# Mutations in a minibinder against D,D-heptose 1,7-bisphosphate phosphatase

The target is D,D-heptose 1,7-bisphosphate phosphatase.

Target sequence: MLSSKSIIVLDRDGVINEDLWGYVTKKEEFKFIEGSLEAIRKLHENGYTIAIATNQACINKKIISENELKEVHDYMNSVIESNGGYISYIAFCPHMPEENCLCRKPAYGLLEEIEKNLNTSLKQKYFIGDKESDIQCALNYDCVPILVKTGYGNETLLSPSCPSENRCFDNLLAAVEYIFEVD

Starting binder sequence: GRKASEMDEREFYELYREVVDEFKRLLEELGGLLSYEEIFREAGRRVYRRKGLAPFTDEDFERMLEYIRERQL

Predicted starting complex, target first:
């Protein structure tokens, strides 16, 4: 049977799909960023396990329900799978920032959830995101952060707290191609 | 007309989405002529007028900006 070559963690909004300056509330609002479907397909074809870690405060703000989020993710997965990719696990945080939970990035509870459910370690594994909270989440958990310039990535690049790493790429596809070159 | 303050969070968020869509249309027309804030406020005024709501307020604007700020955190 298939054995995983490694695991990679992706943020959703601004990495896989277009950031709306808000929340995706229905499948019609979920638009894949150019290159993301191909990137996910290439990762899967090369034996990578892919997990998603995403903040979804829209749940606790009562903008959508968990069932409605599931409908968005079912659509996302159907398109990914029909393009030859596969997502092994999706961890989401429903909390608003003021709730001070352990899962909302830059806290790393979503990464612990991924490890538990996939029976693997994320230490020294890539975490690809577009926001400062993604970079800090990765660093807080000894992951290797990669920044994409899609979504909020250009703003994150200019942040004083952004790590001074040469791991910034135009989009997810460029990041994945780098990973294949150095691995 | 109806005030946006009477809306629940889901209804107000949907209103915000309409304002963002209008903002994007106006940005193509007015970008470089007005600031992003000026264009967003004009988008809000147009959407509210179109829907027959009470006039777009500074409070409505600030409430909409919170959706953008929360996404960055």
């Amino acid at each position: 049977m298939l054995s995983s070559k490694s695991i990679i963690v992706l943020d959703r909004d601004g990495v896989i799909n277009e950031d709306l300056w808000g929340y995706v509330t229905k499948k019609e609002e979920f638009k894949f960023i150019e290159g993301s479907l191909e990137a996910i397909r290439k990762l899967h074809e090369n034996g990578y396990t892919i997990a998603i870690a995403t903040n979804q405060a829209c749940i606790n703000k009562k903008i959508i329900s968990e069932n409605e989020l599931k409908e968005v993710h079912d659509y996302m997965n159907s398109v990914i799978e029909s393009n030859g990719g596969y997502i092994s696990y999706i961890a989401f945080c429903p909390h608003m920032p003021e709730e001070n939970c352990l899962c909302r990035k830059p806290a790393y509870g979503l990464l612990e959830e991924i490890e538990k459910n996939l029976n693997t370690s994320l230490k020294q594994k890539y975490f690809i995101g577009d926001k400062e909270s993604d970079i800090q989440c990765a660093l807080n958990y000894d992951c290797v952060p990669i920044l994409v310039k899609t979504g909020y990535g250009n703003e994150t690049l200019l942040s004083p707290s952004c790590p001074s790493e040469n791991r910034c790429f135009d989009n997810l596809l460029a990041a994945v191609e780098y990973i294949f070159e150095v691995d | 007309g109806r005030k946006a303050s009477e809306m629940d969070e889901r209804e107000f968020y949907e209103l915000y989405r309409e304002v963002v869509d209008e903002f994007k249309r106006l940005l193509e027309e007015l970008g470089g002529l007005l600031s992003y804030e000026e264009i967003f406020r004009e988008a809000g005024r147009r959407v509210y007028r179109r829907k027959g709501l009470a006039p777009f307020t500074d409070e409505d604007f600030e409430r909409m900006l919170e959706y953008i700020r929360e996404r960055q955190l």

All structures and changes in binding described here are computed predictions, and none has been checked by measurement.

Step 1. The starting binder receives R to L at position 10, Y to F at 13, F to L at 23 and I to A at 68. These mutations are expected to reduce affinity, so the start remains the running best. Binder R10 forms a salt bridge with target E68, which leucine cannot do. Binder Y13 lies against target G22, Y23, T25 and I63 and hydrogen-bonds to the Y23 backbone; phenylalanine keeps the ring but lacks the hydroxyl. Leucine also offers target W21 less surface than binder F23 does. The variant cannot be placed reliably, so these explanations are inferences.

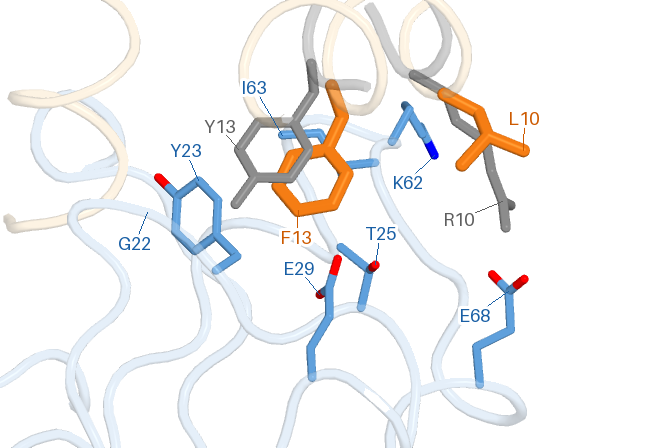
Y to F at 13 and R to L at 10 are overlaid on the earlier pose, with old side chains gray, new ones orange and target residues, including Y23, I63 and E68, blue. Each close-up shows one of several predicted models, with close polar atoms joined by dashes; a bond that most other predictions lack is treated as absent in the text.

Step 2. Changing V to M at position 20 and R to E at 69 is expected to enhance affinity, and both mutations carry forward. In the binder's first helix, V20 only grazes target L20, whereas the longer methionine rests against target W21. In the binder's tail, R69 has no stable partner, but E69 pairs with the oppositely charged target R104 and hydrogen-bonds through its backbone to target Y152. The binder also shifts, with its E66 replacing its E70 in a salt bridge to target K61, so the gain may have several sources.

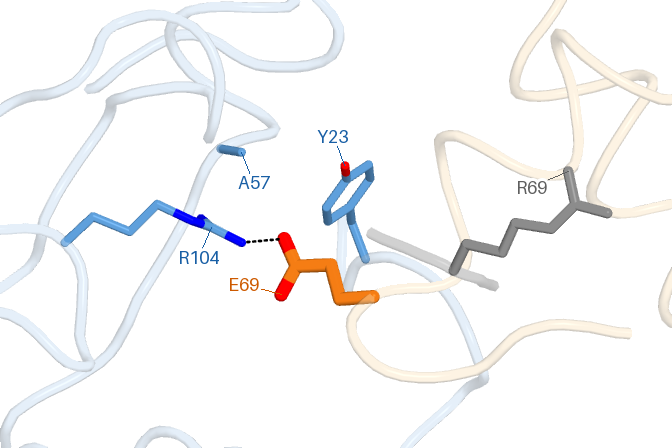
R to E at 69 is shown with target Y23, A57 and R104.

Step 3. The mutations are E to K at position 66, in the third helix, and E to Q at 69. A large drop in affinity is expected, and neither is kept. The binder's two glutamates pair with target K61 and R104, respectively. Reversing one charge and neutralizing the other plausibly removes both attractions, although no dependable model of the complex emerges.

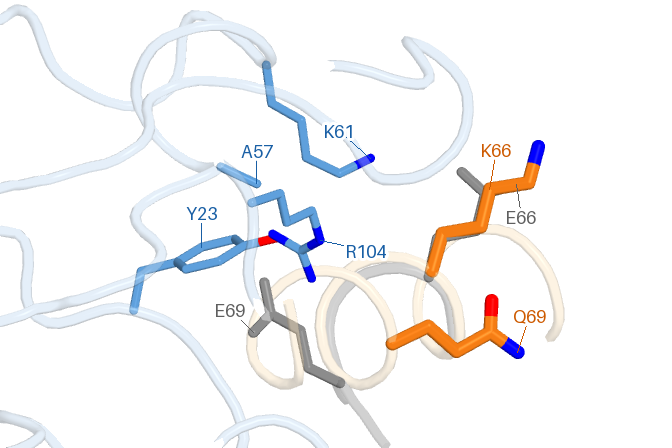
E to Q at 69 and E to K at 66 are superimposed on the earlier pose near target K61 and R104.

Step 4. This step combines E to S at position 9, Y to E at 16, R to M at 17 and E to S at 69. It is expected to reduce affinity sharply, leaving the running best unchanged. Binder Y16 and R17 hydrogen-bond to the backbone of target W21 and L20, while binder E9 leans on target K61 and I63. The new arrangement is uncertain, but methionine's side chain cannot donate a hydrogen bond, and serine cannot replace the salt bridge from binder E69 to target R104.

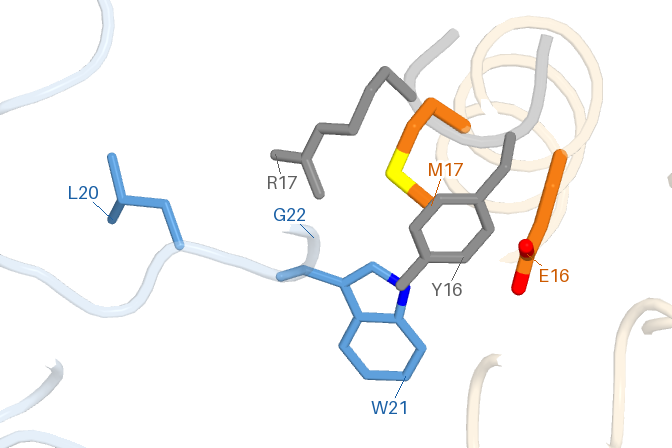
R to M at 17 and Y to E at 16 appear beside target L20, W21 and G22.

Step 5. In the tail, I to Q at position 68 and Q to R at 72 are expected to enhance affinity, giving a new running best. Binder Q68 settles against target W21, which isoleucine only brushed. Binder R72 turns an idle position into one that lies along target Y152 and forms a salt bridge with target E155. Arginine's long chain and charged tip seem suited to a ring beside an acid. The pose moves too: binder E70 regains a hydrogen bond to target Y23, and binder E66 loses its salt bridge.

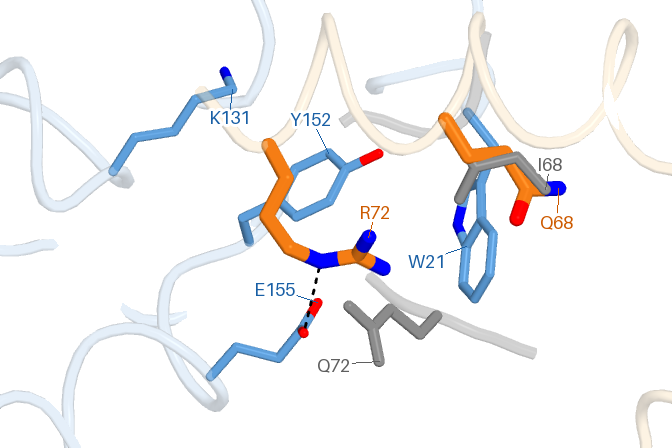
Q to R at 72 and I to Q at 68 are shown near target W21, Y152 and E155, with the old binder overlaid on the new pose.

Step 6. Next come Y to M at position 13, Q to A at 68, R to F at 72 and L to K at 73. Together they are expected to reduce affinity greatly and are discarded. No trustworthy pose is available, but methionine lacks the ring and hydroxyl of binder Y13, alanine has less reach toward target W21, and phenylalanine cannot form a salt bridge with target E155. Binder L73 has only glancing contacts to lose.

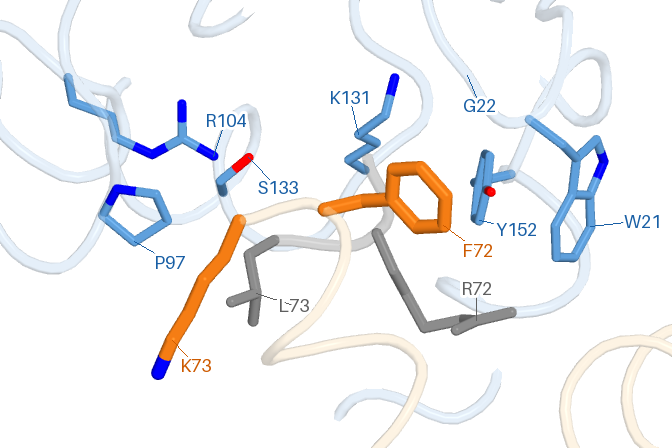
R to F at 72 and L to K at 73 are drawn with target W21, P97, R104 and Y152.

Step 7. With G to A at position 31 and Y to L at 36, affinity is expected to stay about the same, and the running best stands. These binder positions lie in a loop and the second helix. Neither holds a lasting contact with the target before or after, which probably explains the indifference.

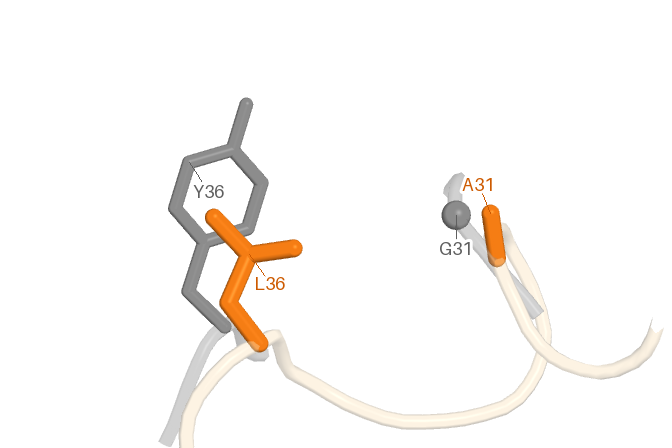
G to A at 31 and Y to L at 36 are shown with no target residue close enough to draw.

Step 8. The binder takes R to P at position 17, E to V at 70, R to L at 71 and L to F at 73. Predicted affinity falls steeply, and the set is dropped. Binder E70 hydrogen-bonds to target Y23 and pairs with target R104, while binder R71 pairs with target D13. Hydrophobic side chains cannot supply these interactions, and proline may distort the first helix. The variant's placement is unresolved, so any of these could be responsible.

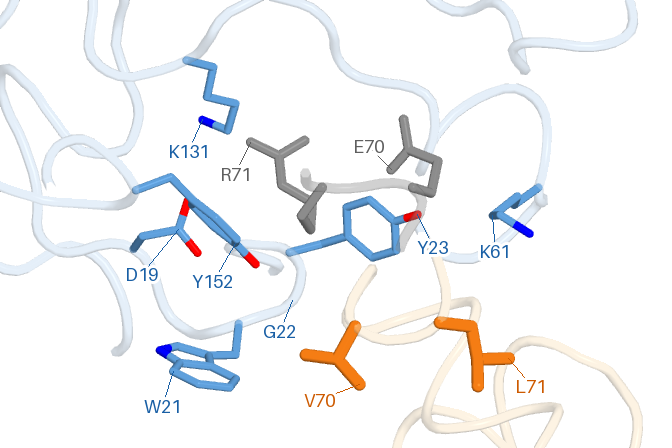
R to L at 71 and E to V at 70 are overlaid on the earlier pose near target D19, G22, Y23 and K61.

Step 9. The mutations are K to R at position 3, E to R at 14, E to S at 66 and E to F at 70. They are expected to enhance affinity and all join the running best. Binder R3 and R14 have no stable partners, and S66 only skims the target. Binder F70 trades glutamate's polar contacts for packing against target K131 and Y152. As the pose shifts, binder F23 and Y36 meet target W21, and binder R71 loses its salt bridge to target D13. The added packing may outweigh the lost charge pairs, though no mutation can be credited alone.

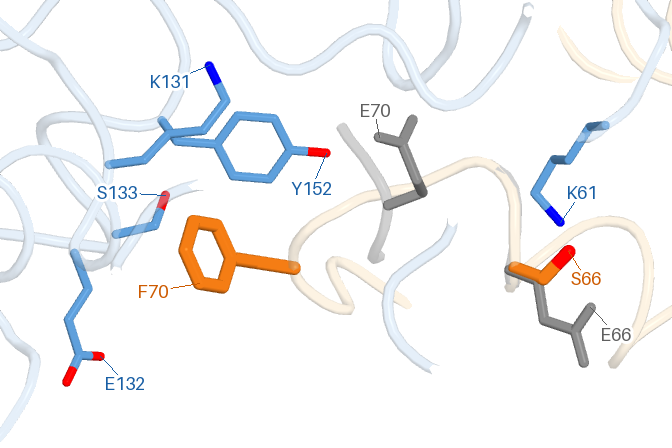
E to F at 70 and E to S at 66 appear near target K61, K131 and Y152, with the old binder superimposed on the new pose.

Step 10. Introducing L to R at position 33 and G to A at 44 is expected to leave affinity essentially unchanged, so neither is adopted. Both binder sites, in a loop and the second helix, remain uninvolved with the target. Binder E9 slips off target I63 at little apparent cost.

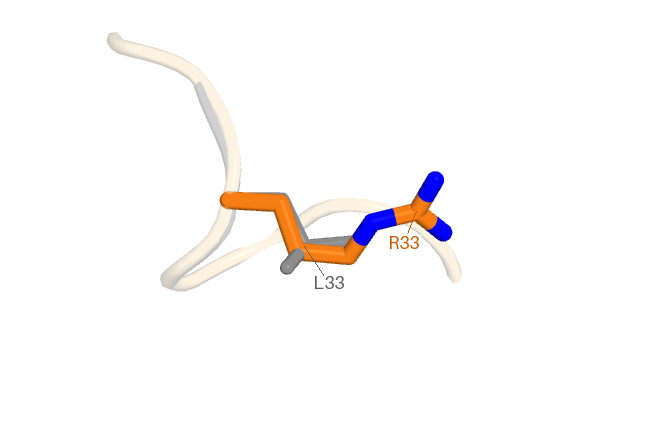
L to R at 33 is shown with the old binder overlaid on the new pose and no target residue within drawing range.

Step 11. This step tries E to L at position 9, Y to F at 13, F to E at 23 and R to K at 72. The combination is expected to reduce affinity markedly and is set aside. Binder position 13 again loses its hydroxyl, and a charge replaces the binder ring that touches target W21. Lysine stays positive but may not reproduce binder R72's network with target D19, E155 and the G151 backbone. Without a reliable pose, these remain possibilities.

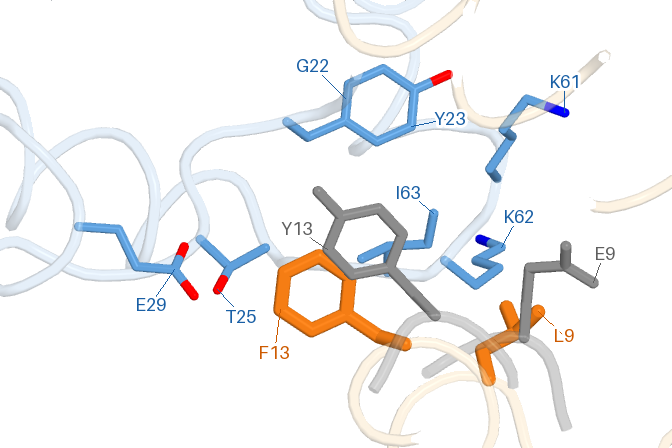
Y to F at 13 and E to L at 9 are laid over the earlier pose beside target Y23, T25, K62 and I63.

Step 12. Here the changes are Y to L at position 36, G to A at 44, D to E at 58 and R to M at 72. Affinity is expected to rise, and this becomes the running best. Binder M72 gives up arginine's salt bridges yet fits against target W21, Y152 and E155, and binder F70 also reaches that glutamate. Binder L36 loses tyrosine's contact with target W21, while A44 and E58 stay out of the interface. Flexible nonpolar packing apparently can substitute for charge at 72, although that mutation is not tested alone.

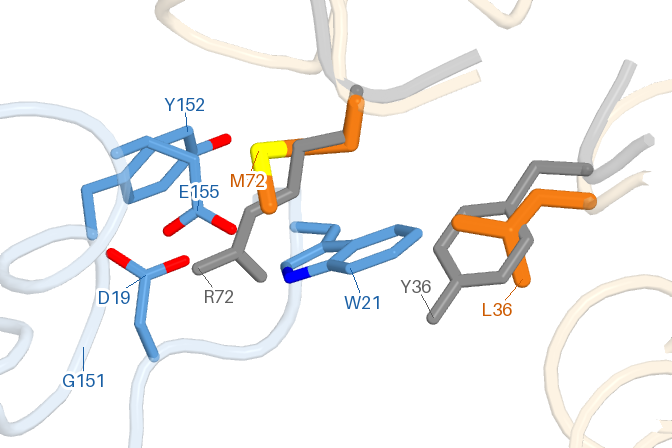
R to M at 72 and Y to L at 36 are drawn with target D19, W21, Y152 and E155.

Step 13. Pairing Y to W at position 13 with R to K at 17 is expected to reduce affinity strongly, and the running best holds. Binder W13 still covers target Y23, T25 and I63 but loses the hydrogen bond to the Y23 backbone. Binder K17 forms a salt bridge with target E29 instead of arginine's bond to the target L20 backbone, and binder E69 leaves target Y152. Even chemically similar replacements seem unable to match the geometry of these backbone bonds.

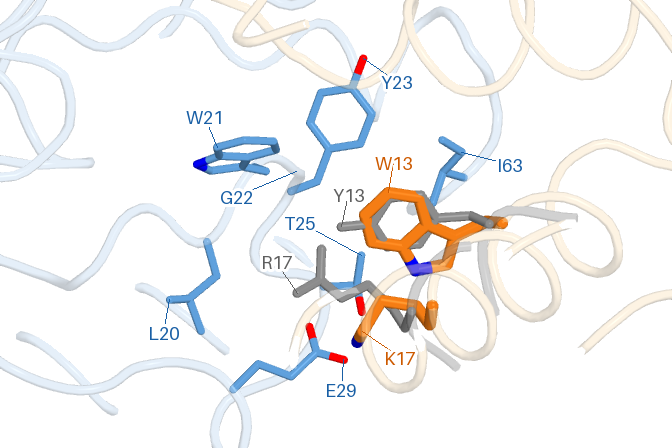
Y to W at 13 and R to K at 17 appear with target L20, Y23, E29 and I63.

Step 14. The mutations are Y to H at position 13 and F to Y at 23. A large loss of affinity is expected, so neither carries forward. Binder H13 keeps the bond to the target Y23 backbone but no longer covers target T25, suggesting that the bond alone is insufficient. The binder's new Y23 still touches target W21, while binder E69 again leaves target Y152. These modest contact changes do not fully explain so large an effect.

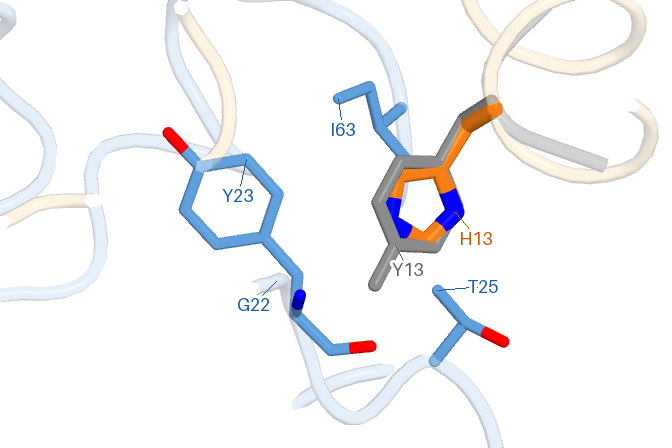
Y to H at 13 is shown among target G22, Y23, T25 and I63.

Step 15. Within the first helix, E to K at position 9, Y to Q at 13, R to Y at 14 and F to M at 23 are expected to reduce affinity severely. The running best is retained. The variant has no well-defined pose, but it removes the binder rings that meet target Y23 and W21. Binder K9 may also repel target K62, which the glutamate touches.

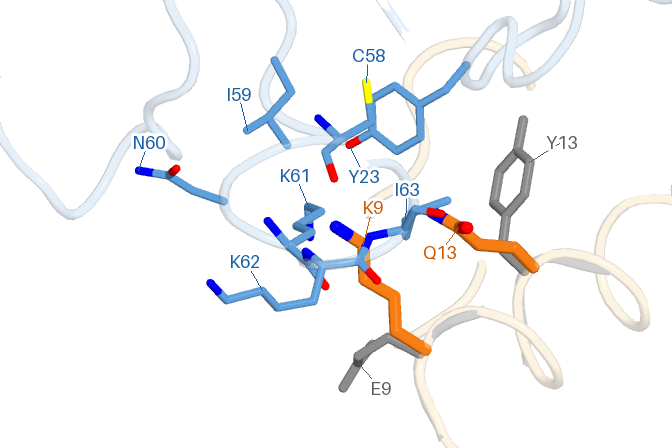
Y to Q at 13 and E to K at 9 are overlaid on the earlier pose near target Y23, K61, K62 and I63.

Step 16. Changing E to L at position 69 and F to G at 70 is expected to reduce affinity, and the pair is not kept. Binder L69 still lies against target K131 and Y152 but loses the hydrogen bonds to target S133 and Y152. Glycine removes the ring that covered target Y152 and E155 and may loosen the tail; binder M72 also leaves Y152. New contacts from binder Q68 and R71 apparently do not compensate.

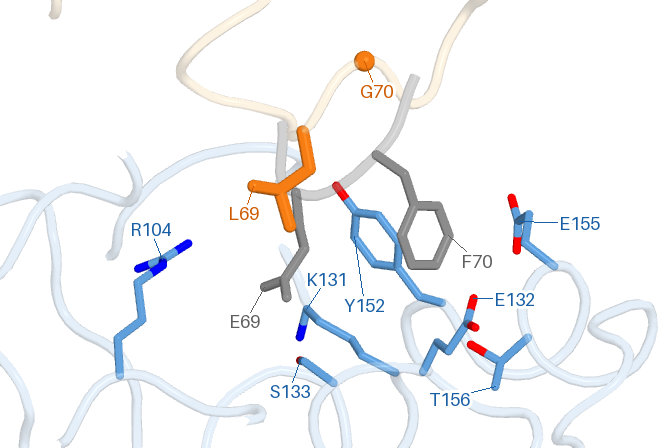
E to L at 69 and F to G at 70 are drawn with target K131, S133, Y152 and E155.

The overall best is the design from step 12, which carries the mutations of steps 2, 5, 9 and 12. Its interface is modelled with confidence, and its predicted affinity is far above that of the start.

Final sequence: GRRASEMDEREFYRLYREVMDEFKRLLEELGGLLSLEEIFREAARRVYRRKGLAPFTEEDFERMLSYQEFRML

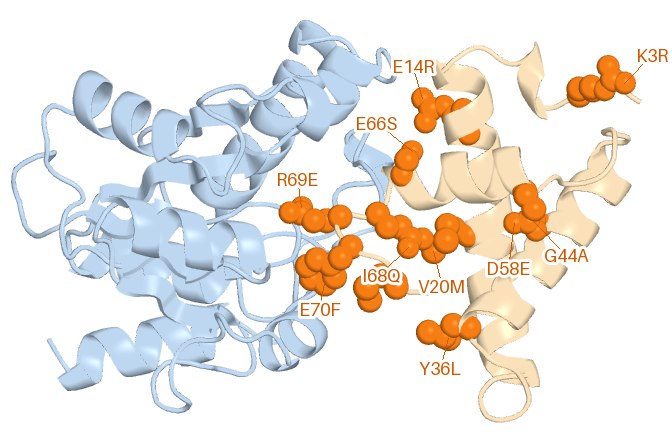
The final complex shows the target in pale blue and the binder in pale orange, with side chains that differ from the start as orange spheres.

The predictions favor a binder that holds this target mainly through its first helix and its tail. In the helix, they favor tyrosine at 13, which both packs against target Y23, T25 and I63 and bonds to the target backbone. Every variant replacing it fares worse, though always alongside other mutations. Binder Y16 and R17 add bonds to the target backbone, and binder R10 pairs with target E68. Target W21 is best met by sizeable uncharged side chains, here binder M20, F23, Q68 and M72. From the third helix, binder Y67 adds a ring against target Y23 and I63.

In the tail, the predictions favor glutamate at 69 for its bond to target S133, with phenylalanine at 70 and methionine at 72 against target Y152 and E155. They argue against combinations that strip these rings or hydrogen bonds, put a charge at 23, or introduce proline at 17 or glycine at 70. Mutations confined to positions away from the interface are expected to change little.